Interviewer: A lone tryptophan sits among the arginines and lysines of this site on an archaeal RNA 2',3'-cyclic phosphodiesterase.

The target is: MTDIRVFISIGIPDKTSLDGPLSYLGGIKGVRTSPAEQIHITLRFIGDIDESKVDTVEDCVRRAVSGIGPFNIRVSGAGAFPKRERPSVVWIGASPQKEMAAIADRIGDNLRRAGIDFDGKPFKSHITVGRCRGPADLSGFFERFSGSDFTEFQCDEILVMRSVLGPSGAKHTVLRRIPLN

The starting minibinder is: GPGLETDDDPSLQRAIARMRERNPRLYELVERAARRRAEREGVPLRISWEDLLAVLEENADENPAFAALYALLVGYPEVDSAELPWDQIEVPAQ

This is the structural model for those sequences.
């Protein structure tokens, strides 16, 4: 029995689309940026599960998106949790929230019925680009990027991802690809 | 008393149980939020993630600990919500 760390995501096809905001944040002391190659939208975080359950997770996702075809995602704007004036997590926006939230909710319902524990917090569409270790003044960052358009793409698949912690941070690999048709 | 029922969400249930144990005053705020939402929206009287997150977010401007917990919950899904430092929030007198 081997536990693996799993999350469900939508990948951002153009991994260079956020180079501007990532480079800007990289120049700010106390902000740890996300690797450009790992930018994504998390639909559901599952955490550590027995690897034998990956087929069940895939089925939960497949059933959740049954009858849902490809849809357009716009990557634009910037913000922070809890808020810009007191940033802890810095994010880039992704829309539409409603369509992605519906998919995330259905995945959650299916995981719950299958007895797979997961992070049940309501979905908020975003792409994490940085995390602050202490107080940070990001007013300049938000002035520059909060009104920006970065990329737009057709979402045609949902990914079951594995996260492996290594010496230089987390490495992400694809376990399953679920096409939208 | 056993408190208010929590949504059928094991991660939320663990977080609420730990919060109630470690910070009963914070639990009371969340319970009140759930009661107000149930009355306002006509939904079942249960604690939801929405109630917990709303309480943290609404108090974040005035209390850095609420802001920190909110940021941990929404920005760090890999952190077990039950193991958050629930006891480090000072809740204003009721």
């Amino acid at each position: 029995m081997t536990d693996i760390r799993v999350f469900i995501s939508i990948g951002i096809p153009d991994k260079t689309s956020l180079d501007g905001p990532l480079s800007y944040l990289g120049g700010i002391k106390g902000v740890r940026t996300s690797p450009a190659e790992q930018i994504h939208i998390t639909l559901r975080f599952i955490g550590d599960i027995d690897e034998s359950k990956v087929d069940t997770v895939e089925d939960c996702v497949r059933r959740a998106v049954s009858g849902i075809g490809p849809f357009n995602i716009r990557v634009s704007g910037a913000g922070a949790f809890p808020k810009r004036e007191r940033p802890s997590v810095v994010w880039i926006g992704a829309s539409p929230q409603k369509e992605m939230a519906a998919i995330a909710d259905r995945i959650g319902d299916n995981l719950r019925r299958a007895g797979i524990d997961f992070d049940g917090k309501p979905f908020k569409s975003h792409i994490t680009v940085g995390r602050c270790r202490g107080p940070a003044d990001l007013s300049g960052f938000f002035e520059r990027f909060s009104g920006s358009d970065f990329t737009e793409f057709q979402c045609d698949e949902i990914l079951v991802m594995r996260s492996v912690l290594g010496p230089s941070g987390a490495k992400h690999t694809v376990l399953r690809r679920i096409p939208l048709n | 008393g056993p408190g208010l029922e929590t949504d059928d969400d094991p991660s939320l249930q663990r977080a609420i149980a730990r919060m109630r144990e470690r910070n009963p005053r914070l639990y009371e705020l969340v319970e009140r939020a759930a009661r107000r939402r149930a009355e306002r929206e006509g939904v079942p009287l249960r604690i939801s993630w929405e109630d917990l997150l709303a309480v943290l977010e609404e108090n974040a401007d005035e209390n850095p600990a609420f802001a920190a917990l909110y940021a941990l919950l929404v920005g760090y899904p890999e952190v077990d919500s039950a193991e958050l430092p629930w006891d480090q929030i000072e809740v204003p007198a009721q």

Designer: None of these binders has been made or tested, so structures and binding effects alike are predictions. Each candidate edits the template, the best design so far.

Interviewer: Should I prioritize D61E+Y76D+E78D?

Designer: No, predicted binding falls. The original residues touch the target's K83, V89, R131 and F45, but the candidate has no reliable pose to show which edit matters.

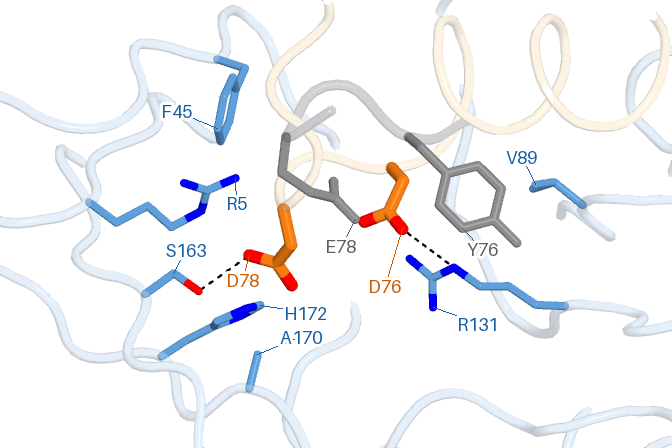
E78D and Y76D near target F45, V89 and R131, with old side chains gray, new ones orange and target residues blue. Only one of the repeated predictions is pictured each time, with dashes for its possible hydrogen bonds; only those that persist from model to model count as bonds in the text.

Interviewer: Which way does G75F shift affinity?

Designer: Neither way, as predicted, so the template stays. In helix 4, glycine's backbone hydrogen bond to target R131 gives way to a ring against F81, V89, W91 and H126. Neighboring binder residues gain and lose packing, so the changes may cancel.

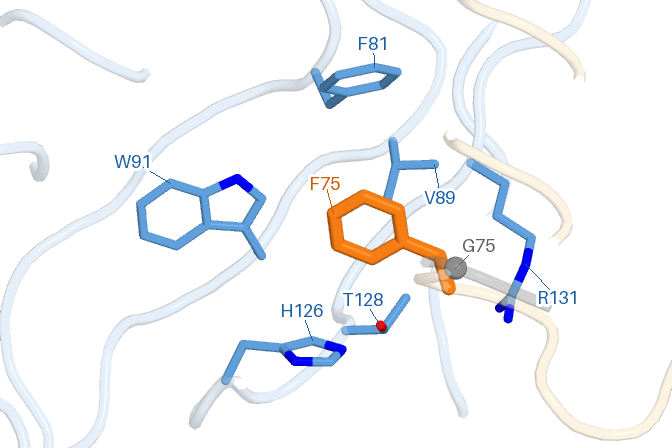
G75F near target F81, V89, W91 and H126.

Interviewer: Does Y76D alone tighten or loosen binding?

Designer: The prediction is looser. This loop tyrosine lies against target V89 and R131, and aspartate yields no dependable pose. The ring's packing probably matters in this template.

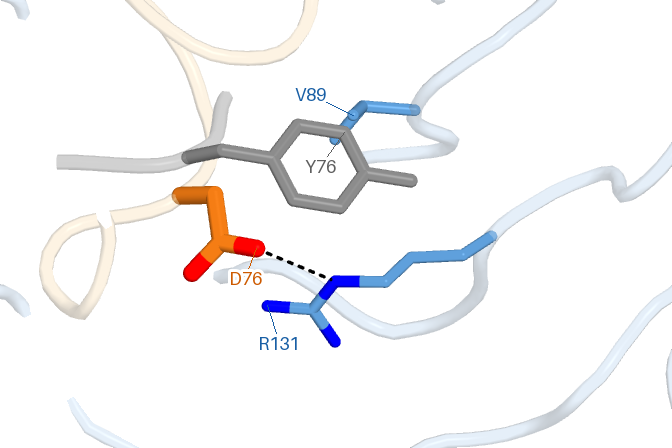
Y76D near target V89 and R131.

Interviewer: Would W49D+L53V+N63V make the complex more or less stable?

Designer: Far less stable, as modelled. Binder W49 and L53, in helix 3, cover the target's G120 to P122 loop, while N63 makes no lasting contact. Shrinking that hydrophobic cover may explain why no clear pose emerges.

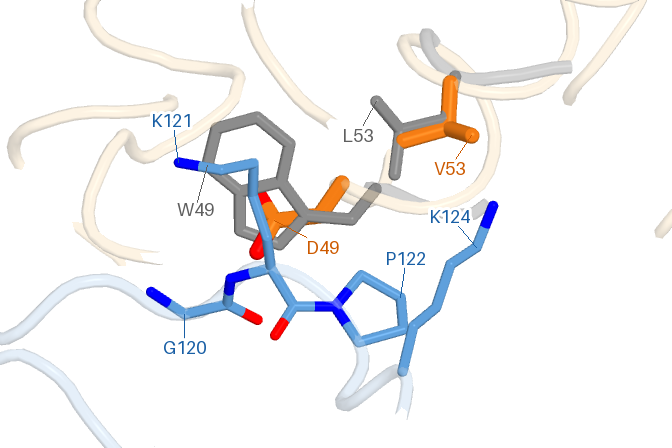
W49D and L53V, laid onto the earlier pose, near target G120, K121 and P122.

Interviewer: Suppose L53D+L73D+P77K were present. A poorer binder?

Designer: Yes, predicted to be poorer. Charges replace nonpolar contacts with target P122, K121 and F45. Burying charge is costly, though without a trustworthy pose that explanation is tentative.

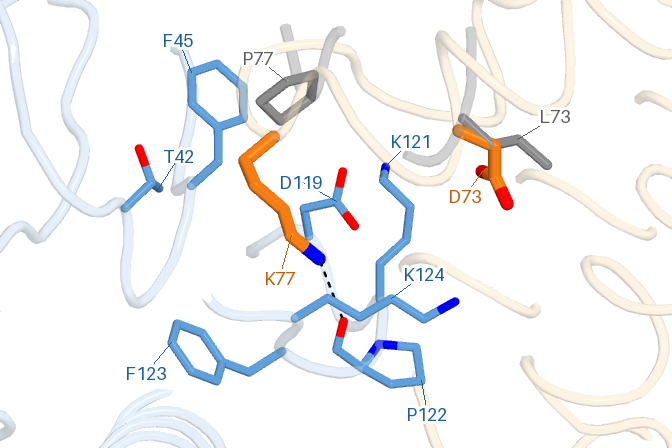
P77K and L73D near target F45 and K121.

Interviewer: Does S11N+A67I+A71V deserve priority?

Designer: No, computed binding falls sharply. Binder S11, in helix 1, hydrogen-bonds to the target's F118 backbone, and both helix 4 alanines graze target P82. Larger side chains may not fit, but the candidate's placement is uncertain.

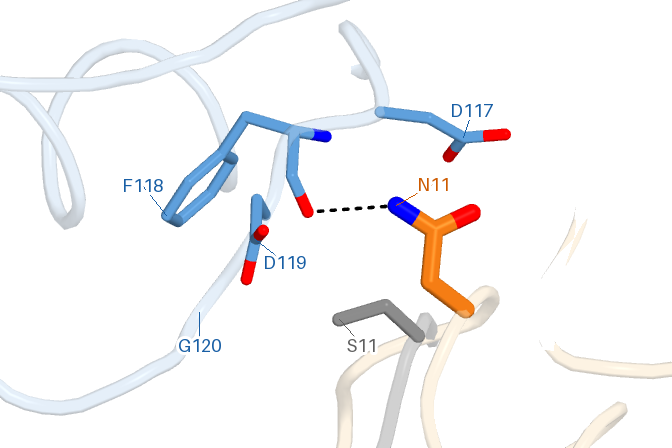
S11N near target F118 and D119.

Interviewer: Where does E50D+E57L+P64R send affinity?

Designer: Upward in the prediction, making this the template. Binder D50 loses a faint touch on target P122, L57 brushes P82 and K83 instead of K124, and R64 sits near the like-charged target R86. Those contacts hardly explain it, but new packing elsewhere, on target D119, K124 and T42, may contribute.

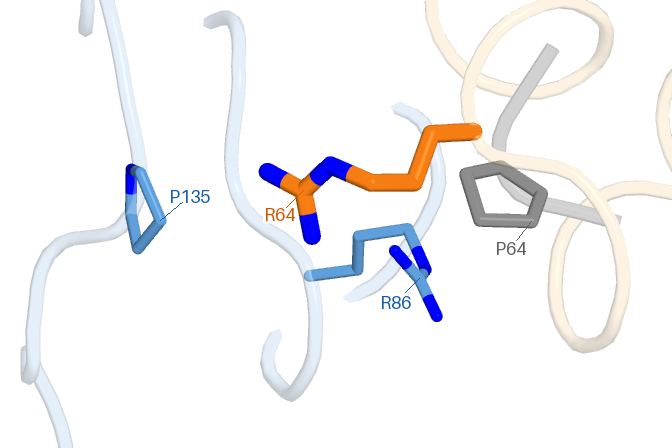
P64R near target R86 and P135.

Interviewer: Is binding tighter or looser with V43A+R64P+Y76F?

Designer: Looser, as modelled. Binder F76 keeps tyrosine's packing on target V89 and R131, proline removes the like-charge pairing with R86, and binder position 43 stays off the interface. Contacts elsewhere shift, and no single edit can be blamed.

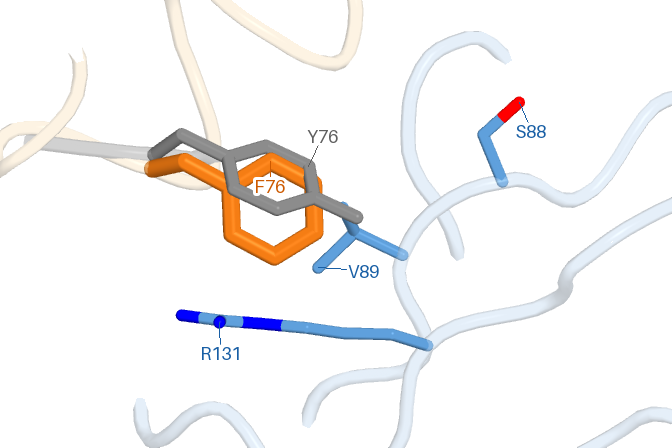
Y76F near target V89 and R131.

Interviewer: How stable would the complex be with S81Y?

Designer: Much less stable, by prediction. The binder's loop serine hydrogen-bonds to target D119 and K121. Tyrosine gives no convincing pose, probably being too bulky for that polar spot.

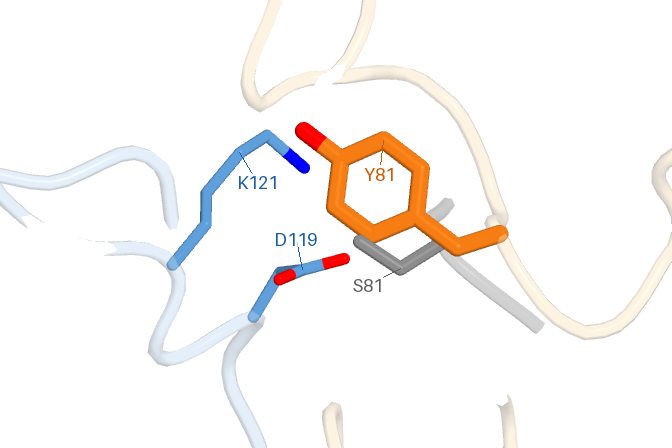
S81Y, laid onto the earlier pose, near target D119 and K121.

Interviewer: Would W49S make a poorer binder?

Designer: Yes, that is the expectation. Tryptophan spans target G120, K121 and P122 and hydrogen-bonds to the G120 backbone. Serine reaches only P122, suggesting this loop needs a broad side chain against it.

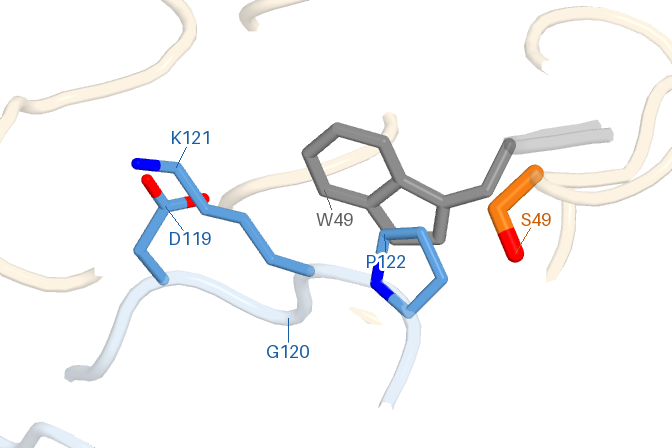
W49S near target G120, K121 and P122.

Interviewer: Should P77D be a priority?

Designer: Yes, predicted binding rises, and it joins the template. Proline in this binder loop rests on target T42 and F45. Aspartate gives up F45 but adds a hydrogen bond to T42, whose hydroxyl plausibly prefers a polar partner.

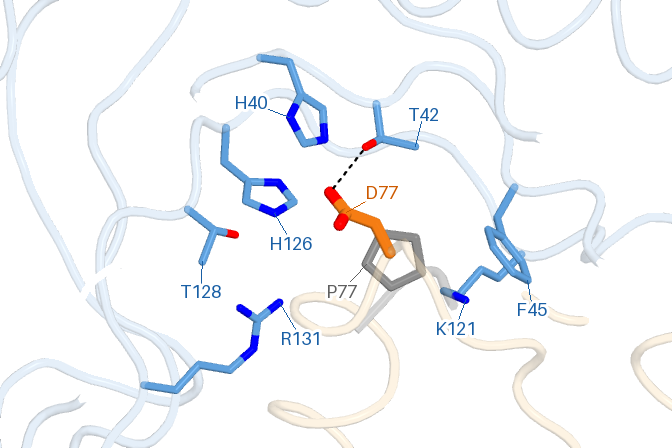
P77D near target T42 and F45.

Interviewer: In which direction does D50R move affinity?

Designer: Steeply downward, as computed. Aspartate only skims target P122 and arginine finds no steady partner, so the cause may be indirect. Binder D9 loses its salt bridge to target R112, and binder S81 its backbone hydrogen bond to D119.

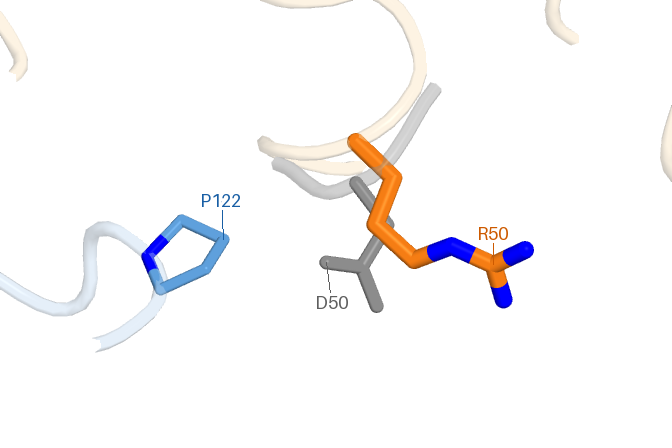
D50R near target P122.

Interviewer: Does R18A+V74I+G75F tighten binding or loosen it?

Designer: It loosens predicted binding greatly. Binder F75 again reaches the patch around target W91, but I74 meets target K124 instead of F81, and binder Y76 leaves V89. Binder position 18 has no steady contact either way. Crowding among adjacent bulky residues is one possibility.

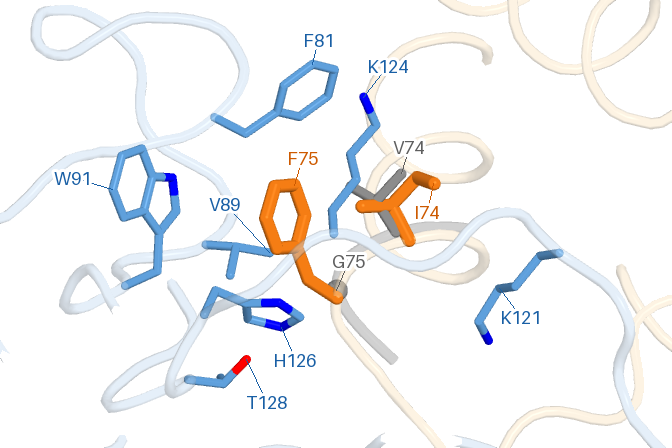
G75F and V74I near target F81, V89, W91 and K124.

Interviewer: Is the complex more or less stable with D80P?

Designer: Less, in the model. This loop edit removes a like charge near target D119 and adds packing on F45, yet the salt bridge to target R112 goes. Proline may constrain the loop unfavorably.

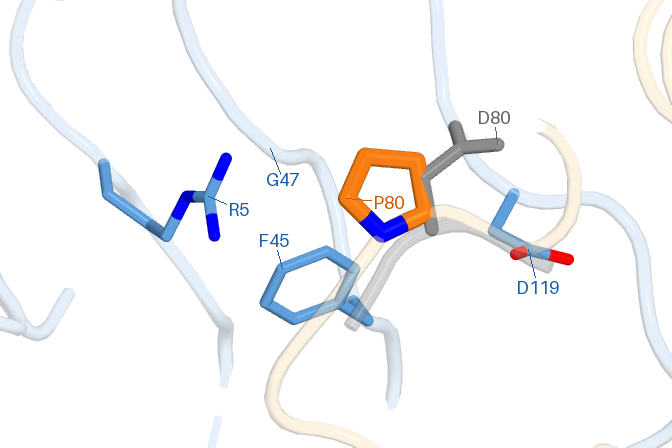
D80P near target F45 and D119.

Interviewer: Suppose Y76D went into the current template. Poorer?

Designer: Yes, predicted to be far poorer. Aspartate forms a salt bridge with target R131, which apparently cannot repay the ring's lost packing on V89 and R131 here. Binder S81 also loses its hydrogen bond to target K121.

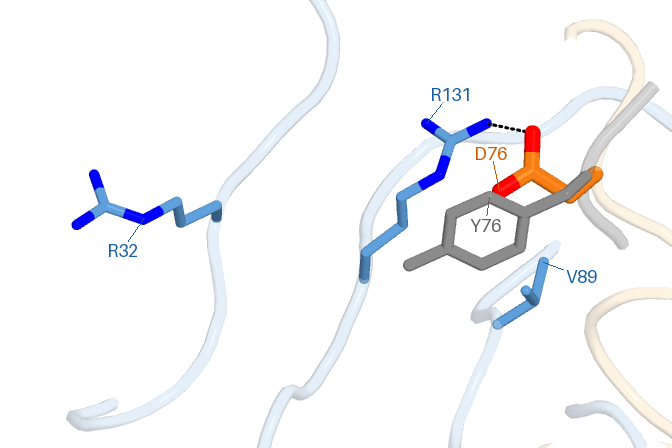
Y76D near target R32, V89 and R131.

Interviewer: Would you prioritize D61N+A71S+E78L?

Designer: No, expected binding drops a long way. The old residues supply a salt bridge to target K83, packing on F81 and P82, and a hydrogen bond to H172. All are put at risk, and no reliable pose results.

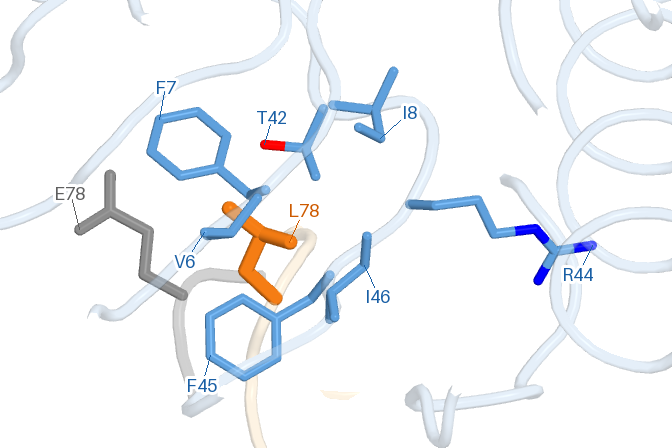
E78L, laid onto the earlier pose, near target T42, R44 and F45.

Interviewer: Which way does affinity go with D80S?

Designer: Far downward, by prediction. Serine removes the like charge beside target D119 but only grazes it and F45, while binder S81 loses its hydrogen bond to target K121. As with proline, relieving repulsion seems insufficient alone.

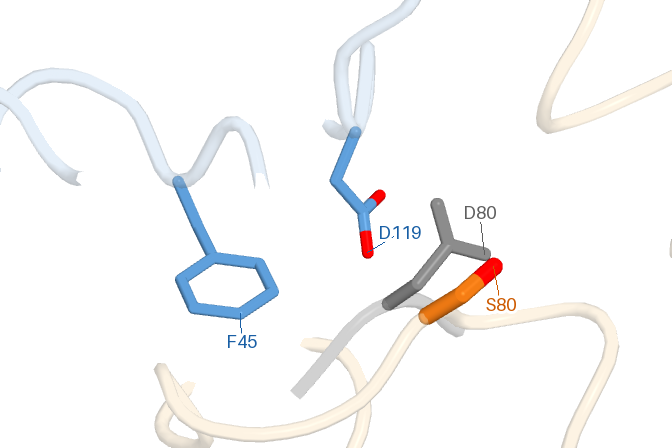
D80S near target F45 and D119.

Interviewer: With G75F+Y76D+D80S, is binding tightened or loosened?

Designer: Tightened, as modelled, and it becomes the template. Binder F75 trades glycine's bond to target R131 for packing on F81, V89, W91 and H126, plus backbone hydrogen bonds to H126 and T128. Binder D76 forms a salt bridge with R131, and S80 rests on target F45.

Alone, G75F is about neutral in an earlier template, and the other two are harmful. Perhaps phenylalanine takes over tyrosine's job at target V89, freeing binder position 76 to pair with the arginine.

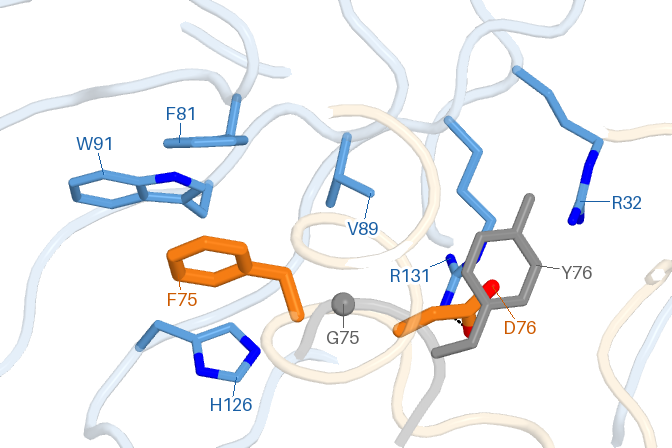
G75F and Y76D near target V89, W91, H126 and R131.

Interviewer: Which design is best overall?

Designer: That one, carrying E50D+E57L+P64R+G75F+Y76D+P77D+D80S. It is predicted to bind far better than the start, with a confidently modelled interface.

Its sequence is: GPGLETDDDPSLQRAIARMRERNPRLYELVERAARRRAEREGVPLRISWDDLLAVLLENADENRAFAALYALLVFDDEVSSAELPWDQIEVPAQ

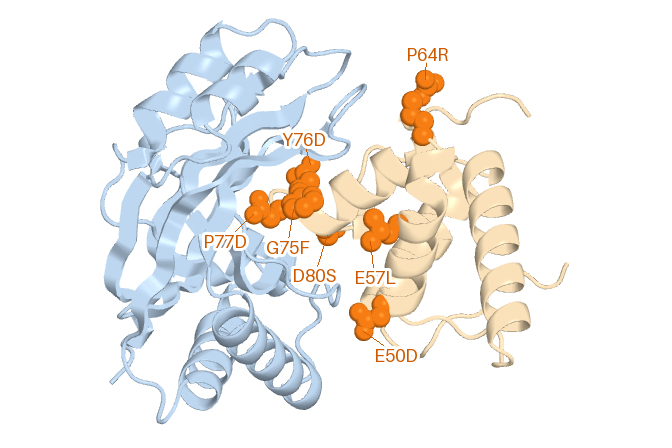
The final complex, target pale blue and binder pale orange, with side chains that differ from the start as orange spheres.

Interviewer: What does this target want from a binder?

Designer: The predictions favor two hydrophobic anchors: binder W49, beside L53, across the target's G120 to P122 loop, and binder F75 against target F81, V89, W91 and H126. Binder L57, A60, Y70 and A71 add further cover to target F81.

Next to these, they favor an acidic binder loop, with D76 and E78 pairing with target arginines and D77 hydrogen-bonding to target T42. The binder's small, polar S11 and S81 meet target D119, and its R14 pairs with target D117.

They argue against shrinking binder W49, putting a bulky ring at 81, arginine at 50 or proline at 80, and introducing D76 or S80 alone. Those two are favored only together with F75.